# Mutations in a nanobody designed against an Imm33 domain protein

The target was an immunity protein Imm33 domain-containing protein from Bacteroidota.

Target sequence: MTYKFTDPANTACFVCNHVLNKQRSISYVTHEAEDGFWQFLCGQNDHPNDEDYKVISLEQVITIDASVNDLYDMPLGIGATRNNQSGKWEPFNLN

Starting nanobody, numbered sequentially along the chain: EVQLVESGGGVVQPGGSLRLSCVASRINYRIIPAAWYRQTPGNQRDWLATILTPSIIKYADSVKGRFTVSRDNAKNTVYLQMNSLRPEDTALYYCRDKLYRYWGQGTLVTVSS

The two are predicted to dock like this:
């Protein structure tokens, strides 16, 4: 398994349980501007509770879904979405 | 429609303390991850701190050691405890929901003698 990110492997990433438990693919990713944190989410709006989210390492995210390595050079303040696990990442500004 | 509402701003002397609160306008709206910002006239908003979990919090160097972010999960409230306030901390303070990316309306803090 390849780790393409230059961020430290233990970088904190905010994930939903659907991604963590491999119930859904990662389809919404952010690289937060000021704090440098990452989010890796399923992209659906059905997570009403705090318990629906966890913080894991970036290395663990890659273990769950190595296809996110394509975002290794996504700059601070940028997010990306895709329609499915094989879909193309579409970037957007986080503002 | 959801709005975040900051409160707790006011006028305080240098060296004083204030505690700001941030709540959502709707019941059961979660404010996590959350961040605090401040803005002076004519300038961009400055990031102050982000809270991912009660134990994973990052601060801007300018406020580290003086400001503390916390969250009360039962009340779904994010706090900013500001200690050792200085005149340069005078600003409009905003909270932000970093998941759905809503901004609050702001609460004014004035530090003057």
């Amino acid at each position: 398994m390849t780790y393409k990110f230059t961020d430290p492997a233990n970088t904190a990433c905010f994930v939903c349980n659907h991604v963590l438990n491999k119930q859904r693919s990662i389809s919404y990713v952010t690289h937060e501007a000021e704090d440098g944190f990452w989010q890796f989410l399923c992209g659906q709006n059905d997570h009403p509770n705090d318990e629906d989210y966890k913080v894991i390492s970036l290395e663990q995210v890659i273990t769950i879904d190595a296809s996110v390595n394509d975002l290794y050079d996504m700059p601070l303040g940028i997010g990306a979405t895709r329609n499915n696990q094989s879909g193309k990442w579409e970037p957007f500004n986080l503002n | 429609e959801v709005q975040l509402v900051e409160s707790g701003g006011g006028v305080v002397q240098p060296g004083g303390s204030l505690r700001l609160s941030c709540v959502a306008s709707r019941i059961n709206y979660r404010i996590i991850p959350a961040a605090w910002y401040r803005q002076t006239p004519g300038n961009q908003r400055d990031w102050l701190a982000t809270i991912l979990t009660p134990s994973i919090i990052k601060y801007a160097d300018s406020v580290k050691g003086r400001f503390t972010v916390s969250r009360d999960n039962a009340k779904n409230t994010v706090y900013l405890q500001m200690n050792s306030l200085r005149p340069e901390d005078t600003a409009l303070y905003y909270c932000r929901d970093k998941l759905y990316r809503y901004w609050g309306q702001g609460t004014l803090v004035t530090v003057s003698s």

All structures and binding outcomes reported here are computational predictions, not experimental measurements.

Mutant 1. P33->K replaced a CDR1 proline that lay against F14 of the target. The mutant scored far below the baseline, which was the starting design. No reliable binding mode was found. A long, charged lysine was probably a poor substitute for a compact, nonpolar ring beside an aromatic residue.

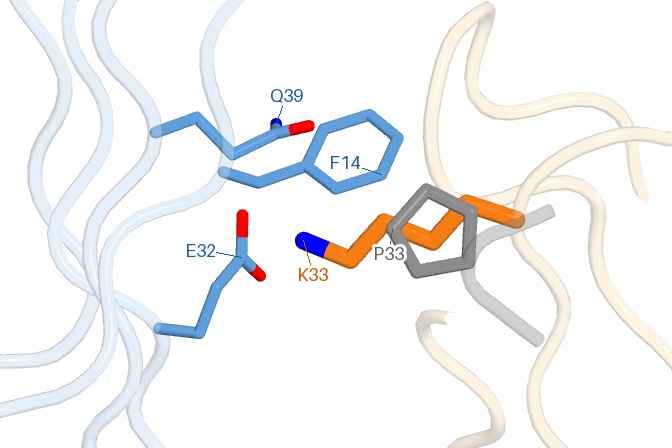
P33->K near target F14, E32 and Q39, with the old side chain gray, the new one orange and target residues blue. Here and below, any dashes link polar atoms that lie close in one sampled model; the text goes by what most predictions agree on, which may be fewer bonds.

Mutant 2. P33->S put a small polar residue at the same contact with target F14. Predicted binding was greatly reduced. The serine only grazed F14, and binder R30 lost its salt bridge to target D50. New contacts, from binder R30, I32 and N73 to target P48, Y53 and D50 respectively, did not compensate. Both substitutions suggested that proline supplied nonpolar packing, backbone rigidity or both.

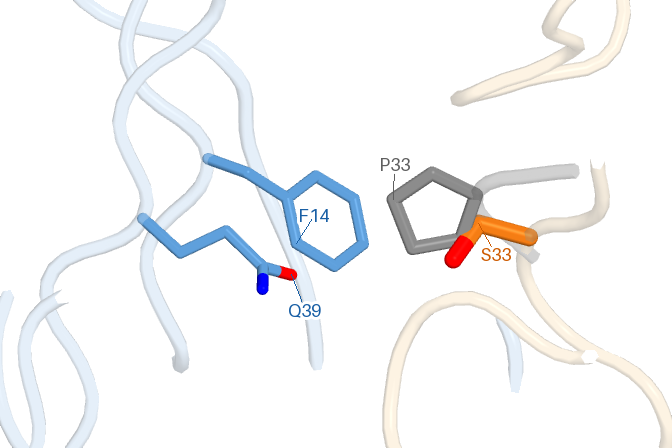
P33->S with target F14 and Q39.

Mutant 3. L52->E changed a CDR2 leucine that rested on target F37 and V55. Predicted affinity was much lower than the baseline's, and the complex could not be modelled with confidence. This hydrophobic patch likely offered nothing to repay the cost of stripping water from a carboxylate.

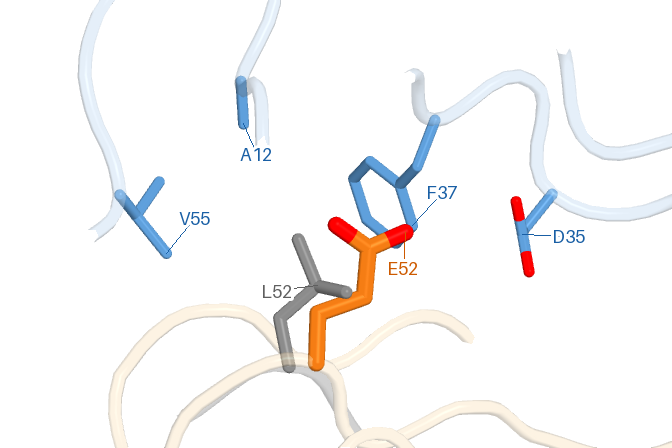
L52->E overlaid on the earlier pose, with target A12, D35, F37 and V55.

Mutant 4. K98->S removed a CDR3 lysine that formed salt bridges with target E32, E34 and D35 and hydrogen-bonded through its backbone to Q39. The mutant fell far below the baseline in score. Its placement on the target was uncertain, plausibly because serine had neither the charge nor the reach to engage the acidic cluster.

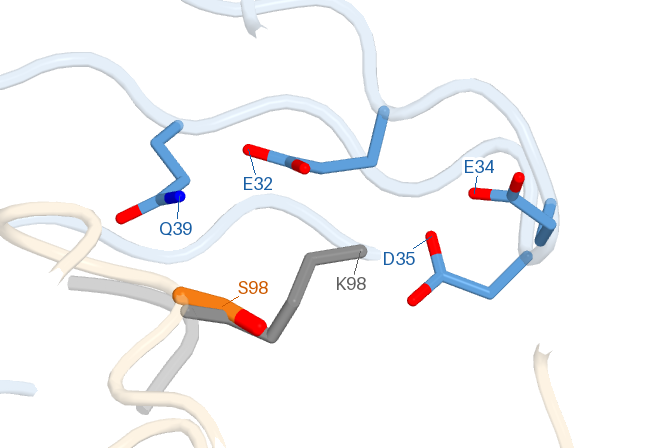
K98->S with target E32, E34, D35 and Q39.

Mutant 5. I32->T and L99->P were made together. In CDR1, I32 had lightly brushed target F14 and D50, while L99 in CDR3 had leaned on target Y53. Predicted binding was sharply reduced, and no dependable complex emerged. Both mutations removed hydrophobic bulk, and proline may have distorted CDR3, but their effects could not be separated.

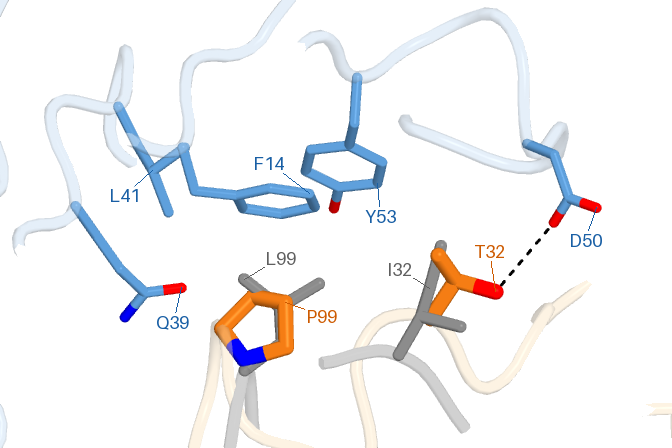
I32->T and L99->P with target F14, Q39, L41, D50 and Y53.

Mutant 6. L99->M and R101->V altered CDR3, where L99 touched target Y53, and R101 paired with target E32 and lay along L94. This mutant scored far below the baseline and had no well-defined binding mode. Valine could not keep the salt bridge, a plausible cause, although the more flexible methionine may have contributed.

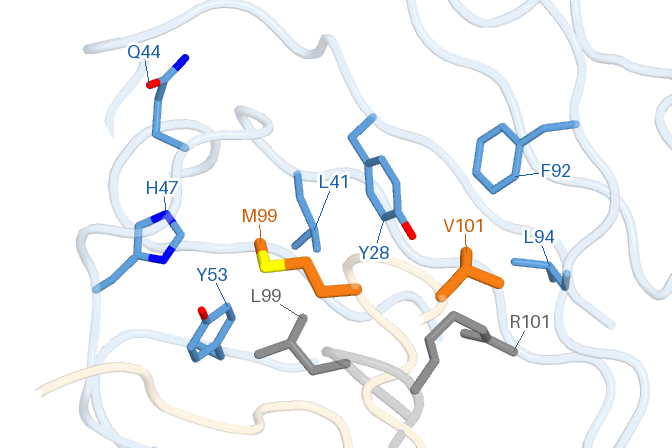
L99->M and R101->V with target Y28, L41, Y53 and L94 among the residues drawn.

Mutant 7. R30->L and R101->S removed the CDR1 arginine that bridged to target D50 and the CDR3 arginine that contacted target E32 and L94. Predicted affinity was far lower, and the model could not place the nanobody reliably. Positive charge had been withdrawn from separate acidic sites, so this mutant alone did not show which mattered.

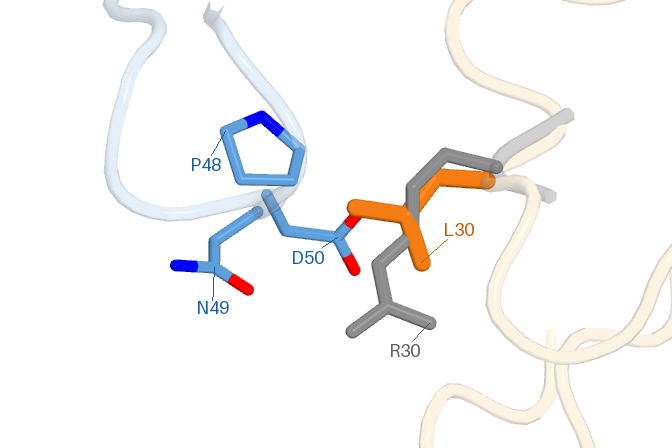
R30->L overlaid on the earlier pose, with target P48, N49 and D50.

Mutant 8. R30->L was made alone, again replacing the arginine that lay against target D50 and formed a salt bridge with it. Predicted binding was improved, and the mutant became the baseline. L30 settled against target N49, binder I32 packed onto target F14, and framework N73 gained a hydrogen bond to target D50. The salt bridge was apparently dispensable, perhaps because a shorter, neutral residue let CDR1 sit more snugly. The result also pointed to R101->S as the damaging mutation in mutant 7.

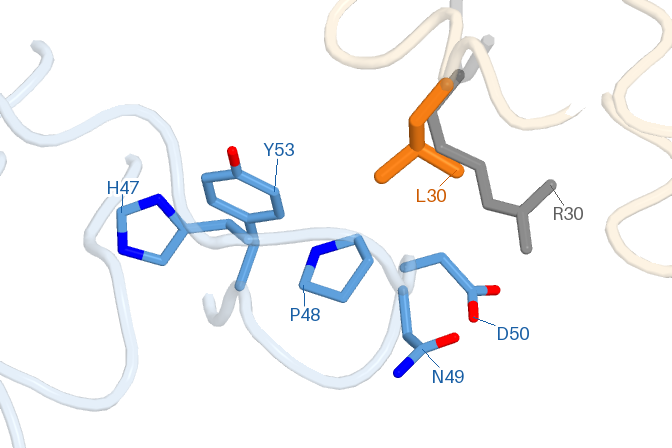
R30->L with target H47, P48, N49, D50 and Y53.

Mutant 9. L30->E replaced the new leucine, which touched target N49. The mutant scored below the baseline. The glutamate kept that contact and hydrogen-bonded to the target backbone at D50, while its own backbone bonded to that of P48. Binder I32 also reached target D50. However, the new negative charge sat close to target E51, and repulsion probably outweighed these gains.

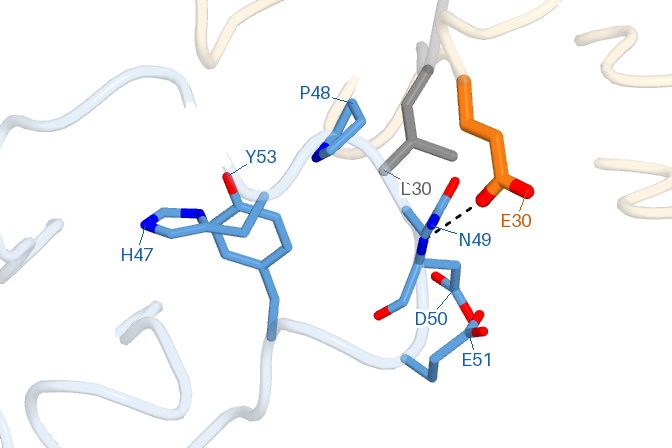
L30->E with target H47, P48, N49, D50, E51 and Y53.

Mutant 10. I32->L and L52->D changed the isoleucine then lying against target F14 and Y53 and the leucine covering target F37 and V55. A large reduction in predicted binding followed, with no trustworthy model of the complex. As in mutant 3, an acid on the hydrophobic patch was a likely cause, though I32->L was not tested separately.

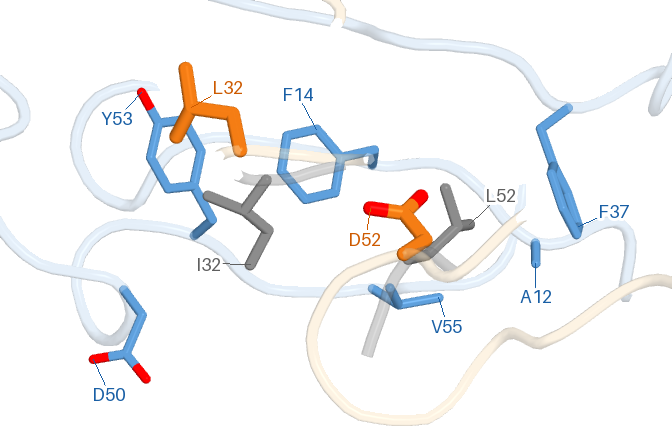
I32->L and L52->D overlaid on the earlier pose, with target A12, F14, F37, D50, Y53 and V55.

Mutant 11. L99->N exchanged the leucine on target Y53 for a polar residue of similar size. Predicted affinity was much lower. N99 hydrogen-bonded to target Y53 and, through its backbone, to target Y28. Binder R101 gained a hydrogen bond to the backbone of target L94, while binder T53 lost contact with target V55. The added hydrogen bonds apparently could not replace leucine's nonpolar packing against the aromatic ring.

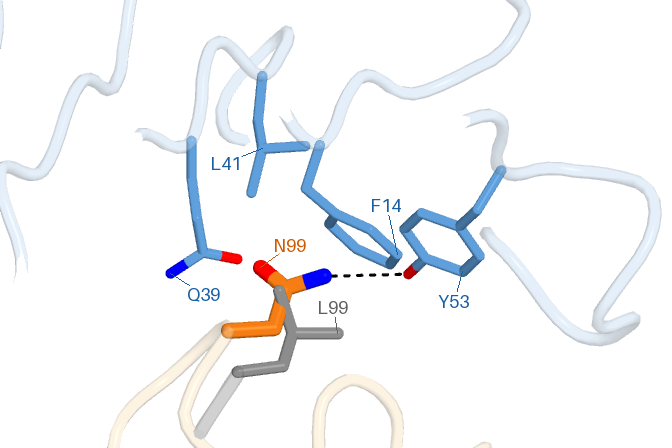
L99->N with target F14, Q39, L41 and Y53.

Mutant 12. L30->Q and T53->N replaced the CDR1 leucine beside target N49 and a CDR2 threonine that rested on target V55. The mutant scored above the baseline, and both mutations were carried forward. Q30 lay against target N49 and D50 and hydrogen-bonded to the D50 backbone. Binder I32 also gained contact with D50, whereas N53 made only glancing contact with V55. Glutamine may have offered glutamate's hydrogen bonding without its repulsion, but neither mutation was isolated.

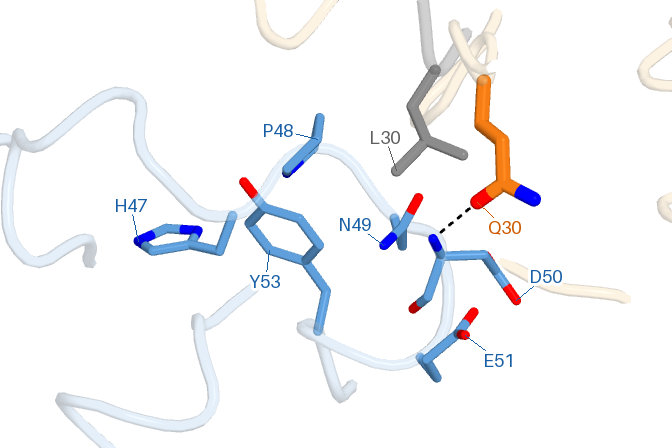
L30->Q with target H47, P48, N49, D50, E51 and Y53.

Mutant 13. I32->M and L52->S altered the isoleucine now touching target D50 and Y53 and the leucine on target F37 and V55. Predicted binding was greatly reduced, and the binding mode was unresolved. Serine carried no charge, so lost hydrophobic cover could explain all the results at position 52, although methionine's share here was unknown.

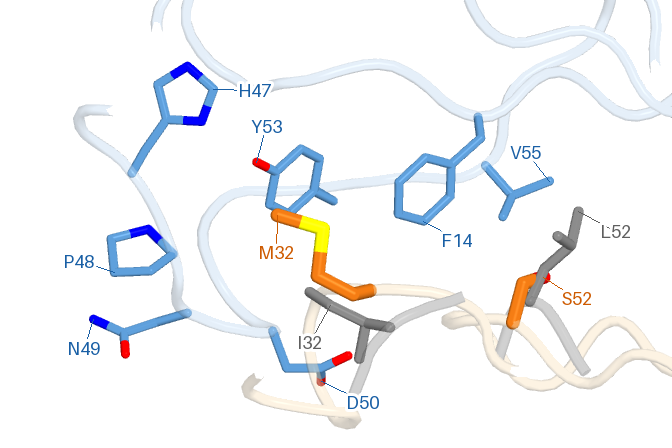
I32->M and L52->S overlaid on the earlier pose, with target F14, F37, D50, Y53 and V55 among the residues drawn.

Mutant 14. K98->L replaced the lysine that, in this baseline, bridged to target E32 and D35 and made a backbone hydrogen bond to Q39. The score fell far below the baseline's. Leucine kept the backbone bond but lost the salt bridges, and binder R96 shifted its hydrogen bond from the backbone of target N95 to another part of that residue. Together with K98->S, this suggested that the site needed positive charge rather than bulk alone.

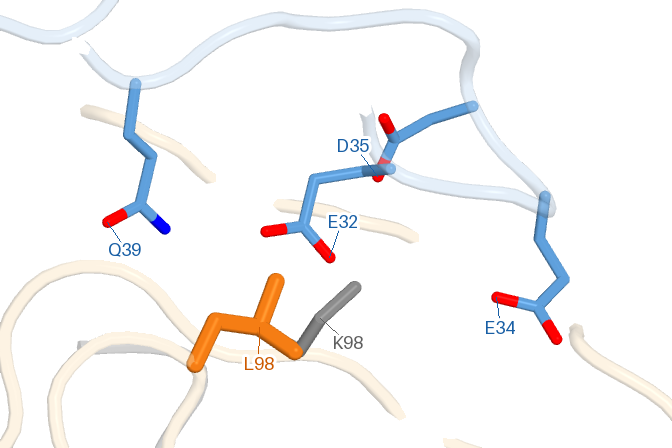
K98->L with target E32, E34, D35 and Q39.

Mutant 15. R101->E reversed the charge of the residue that paired with target E32 and lay along L94. Predicted affinity was far lower, and no confident complex was obtained. Glutamate would have lost the salt bridge and probably repelled E32, consistent with the results for valine and serine in mutants 6 and 7.

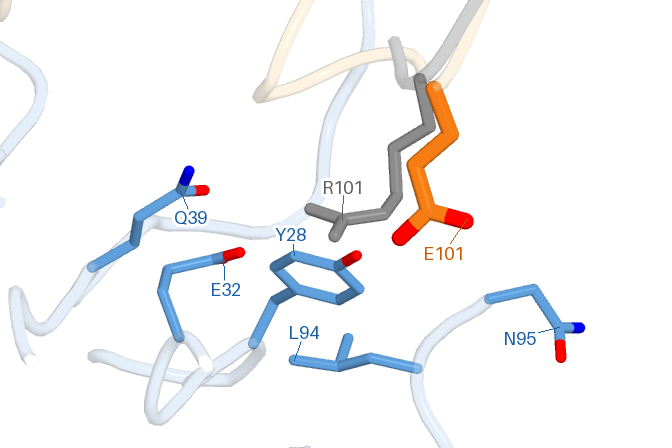
R101->E overlaid on the earlier pose, with target Y28, E32, Q39, L94 and N95.

Mutant 16. Y100->T shortened a CDR3 tyrosine that touched target N45. Predicted binding was improved, and this mutant became the baseline. The threonine made no persistent contact with the target, but neighbouring binder L99 gained contact with target F14. Removing the large ring may have let the loop settle, although the contacts explained the gain only in part.

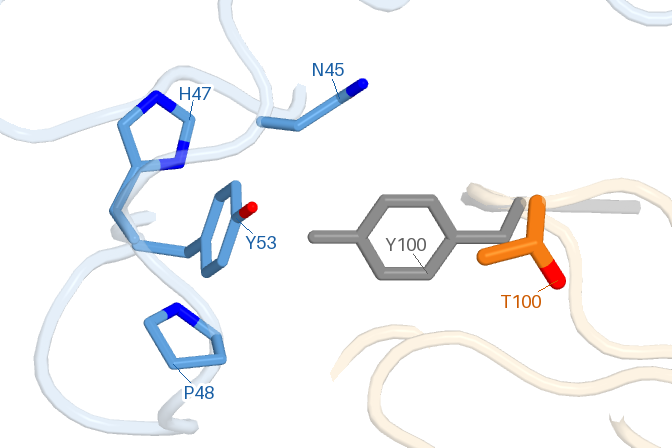
Y100->T with target N45, H47, P48 and Y53.

Mutant 17. K98->N and L99->V changed the lysine engaging target E32, D35 and Q39 and the leucine against target F14 and Y53. The mutant scored far below the baseline. N98 retained only the backbone bond to Q39, and V99 touched target F14 and L41 but no longer Y53. Loss of the lysine's charge fitted the earlier results, though the shorter valine may have added to the cost.

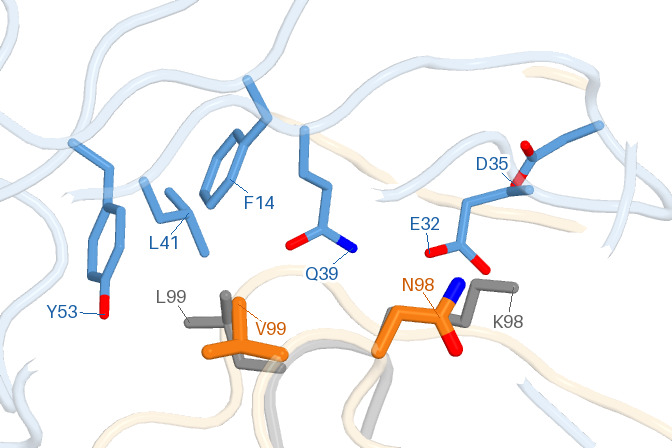
K98->N and L99->V with target F14, E32, D35, Q39, L41 and Y53.

The best design was mutant 16, which differed from the start by R30->Q, T53->N and Y100->T. Its predicted affinity was far higher than that of the starting design, and its interface was modelled with confidence.

Final nanobody sequence: EVQLVESGGGVVQPGGSLRLSCVASRINYQIIPAAWYRQTPGNQRDWLATILNPSIIKYADSVKGRFTVSRDNAKNTVYLQMNSLRPEDTALYYCRDKLTRYWGQGTLVTVSS

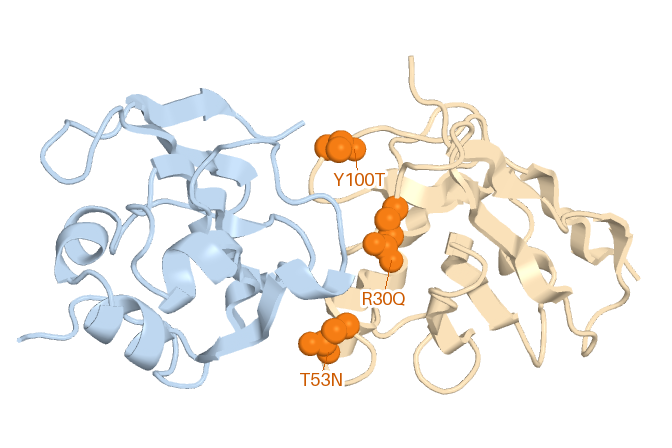
The final complex, with the target pale blue, the binder pale orange and side chains that differ from the start as orange spheres.

The predictions favored a binder that met the target's acidic cluster with positive charge: K98 against target E32 and D35, and R101 against E32. They also favored nonpolar side chains on the target's hydrophobic strand residues, with binder P33 on F14, L52 on F14, F37 and V55, and L99 on F14 and Y53. Binder I32 lay on target F14, N49, D50 and Y53, but was never varied alone. Binder Y37, W47, T50, I56 and K58 covered target E34, D35, F37 and V55, while binder R71 and N73 held target D50 and R96 bonded to target N95. None of these was mutated.

Beside target N49 and D50, the model preferred a neutral residue at binder position 30, either leucine or, alongside N53, glutamine. At position 100 it preferred threonine to tyrosine. The predictions argued against removing the positive charge at binder positions 98 or 101, placing an acid near target E32 or E51, and putting polar or charged residues at binder positions 33, 52 or 99, even where new hydrogen bonds formed.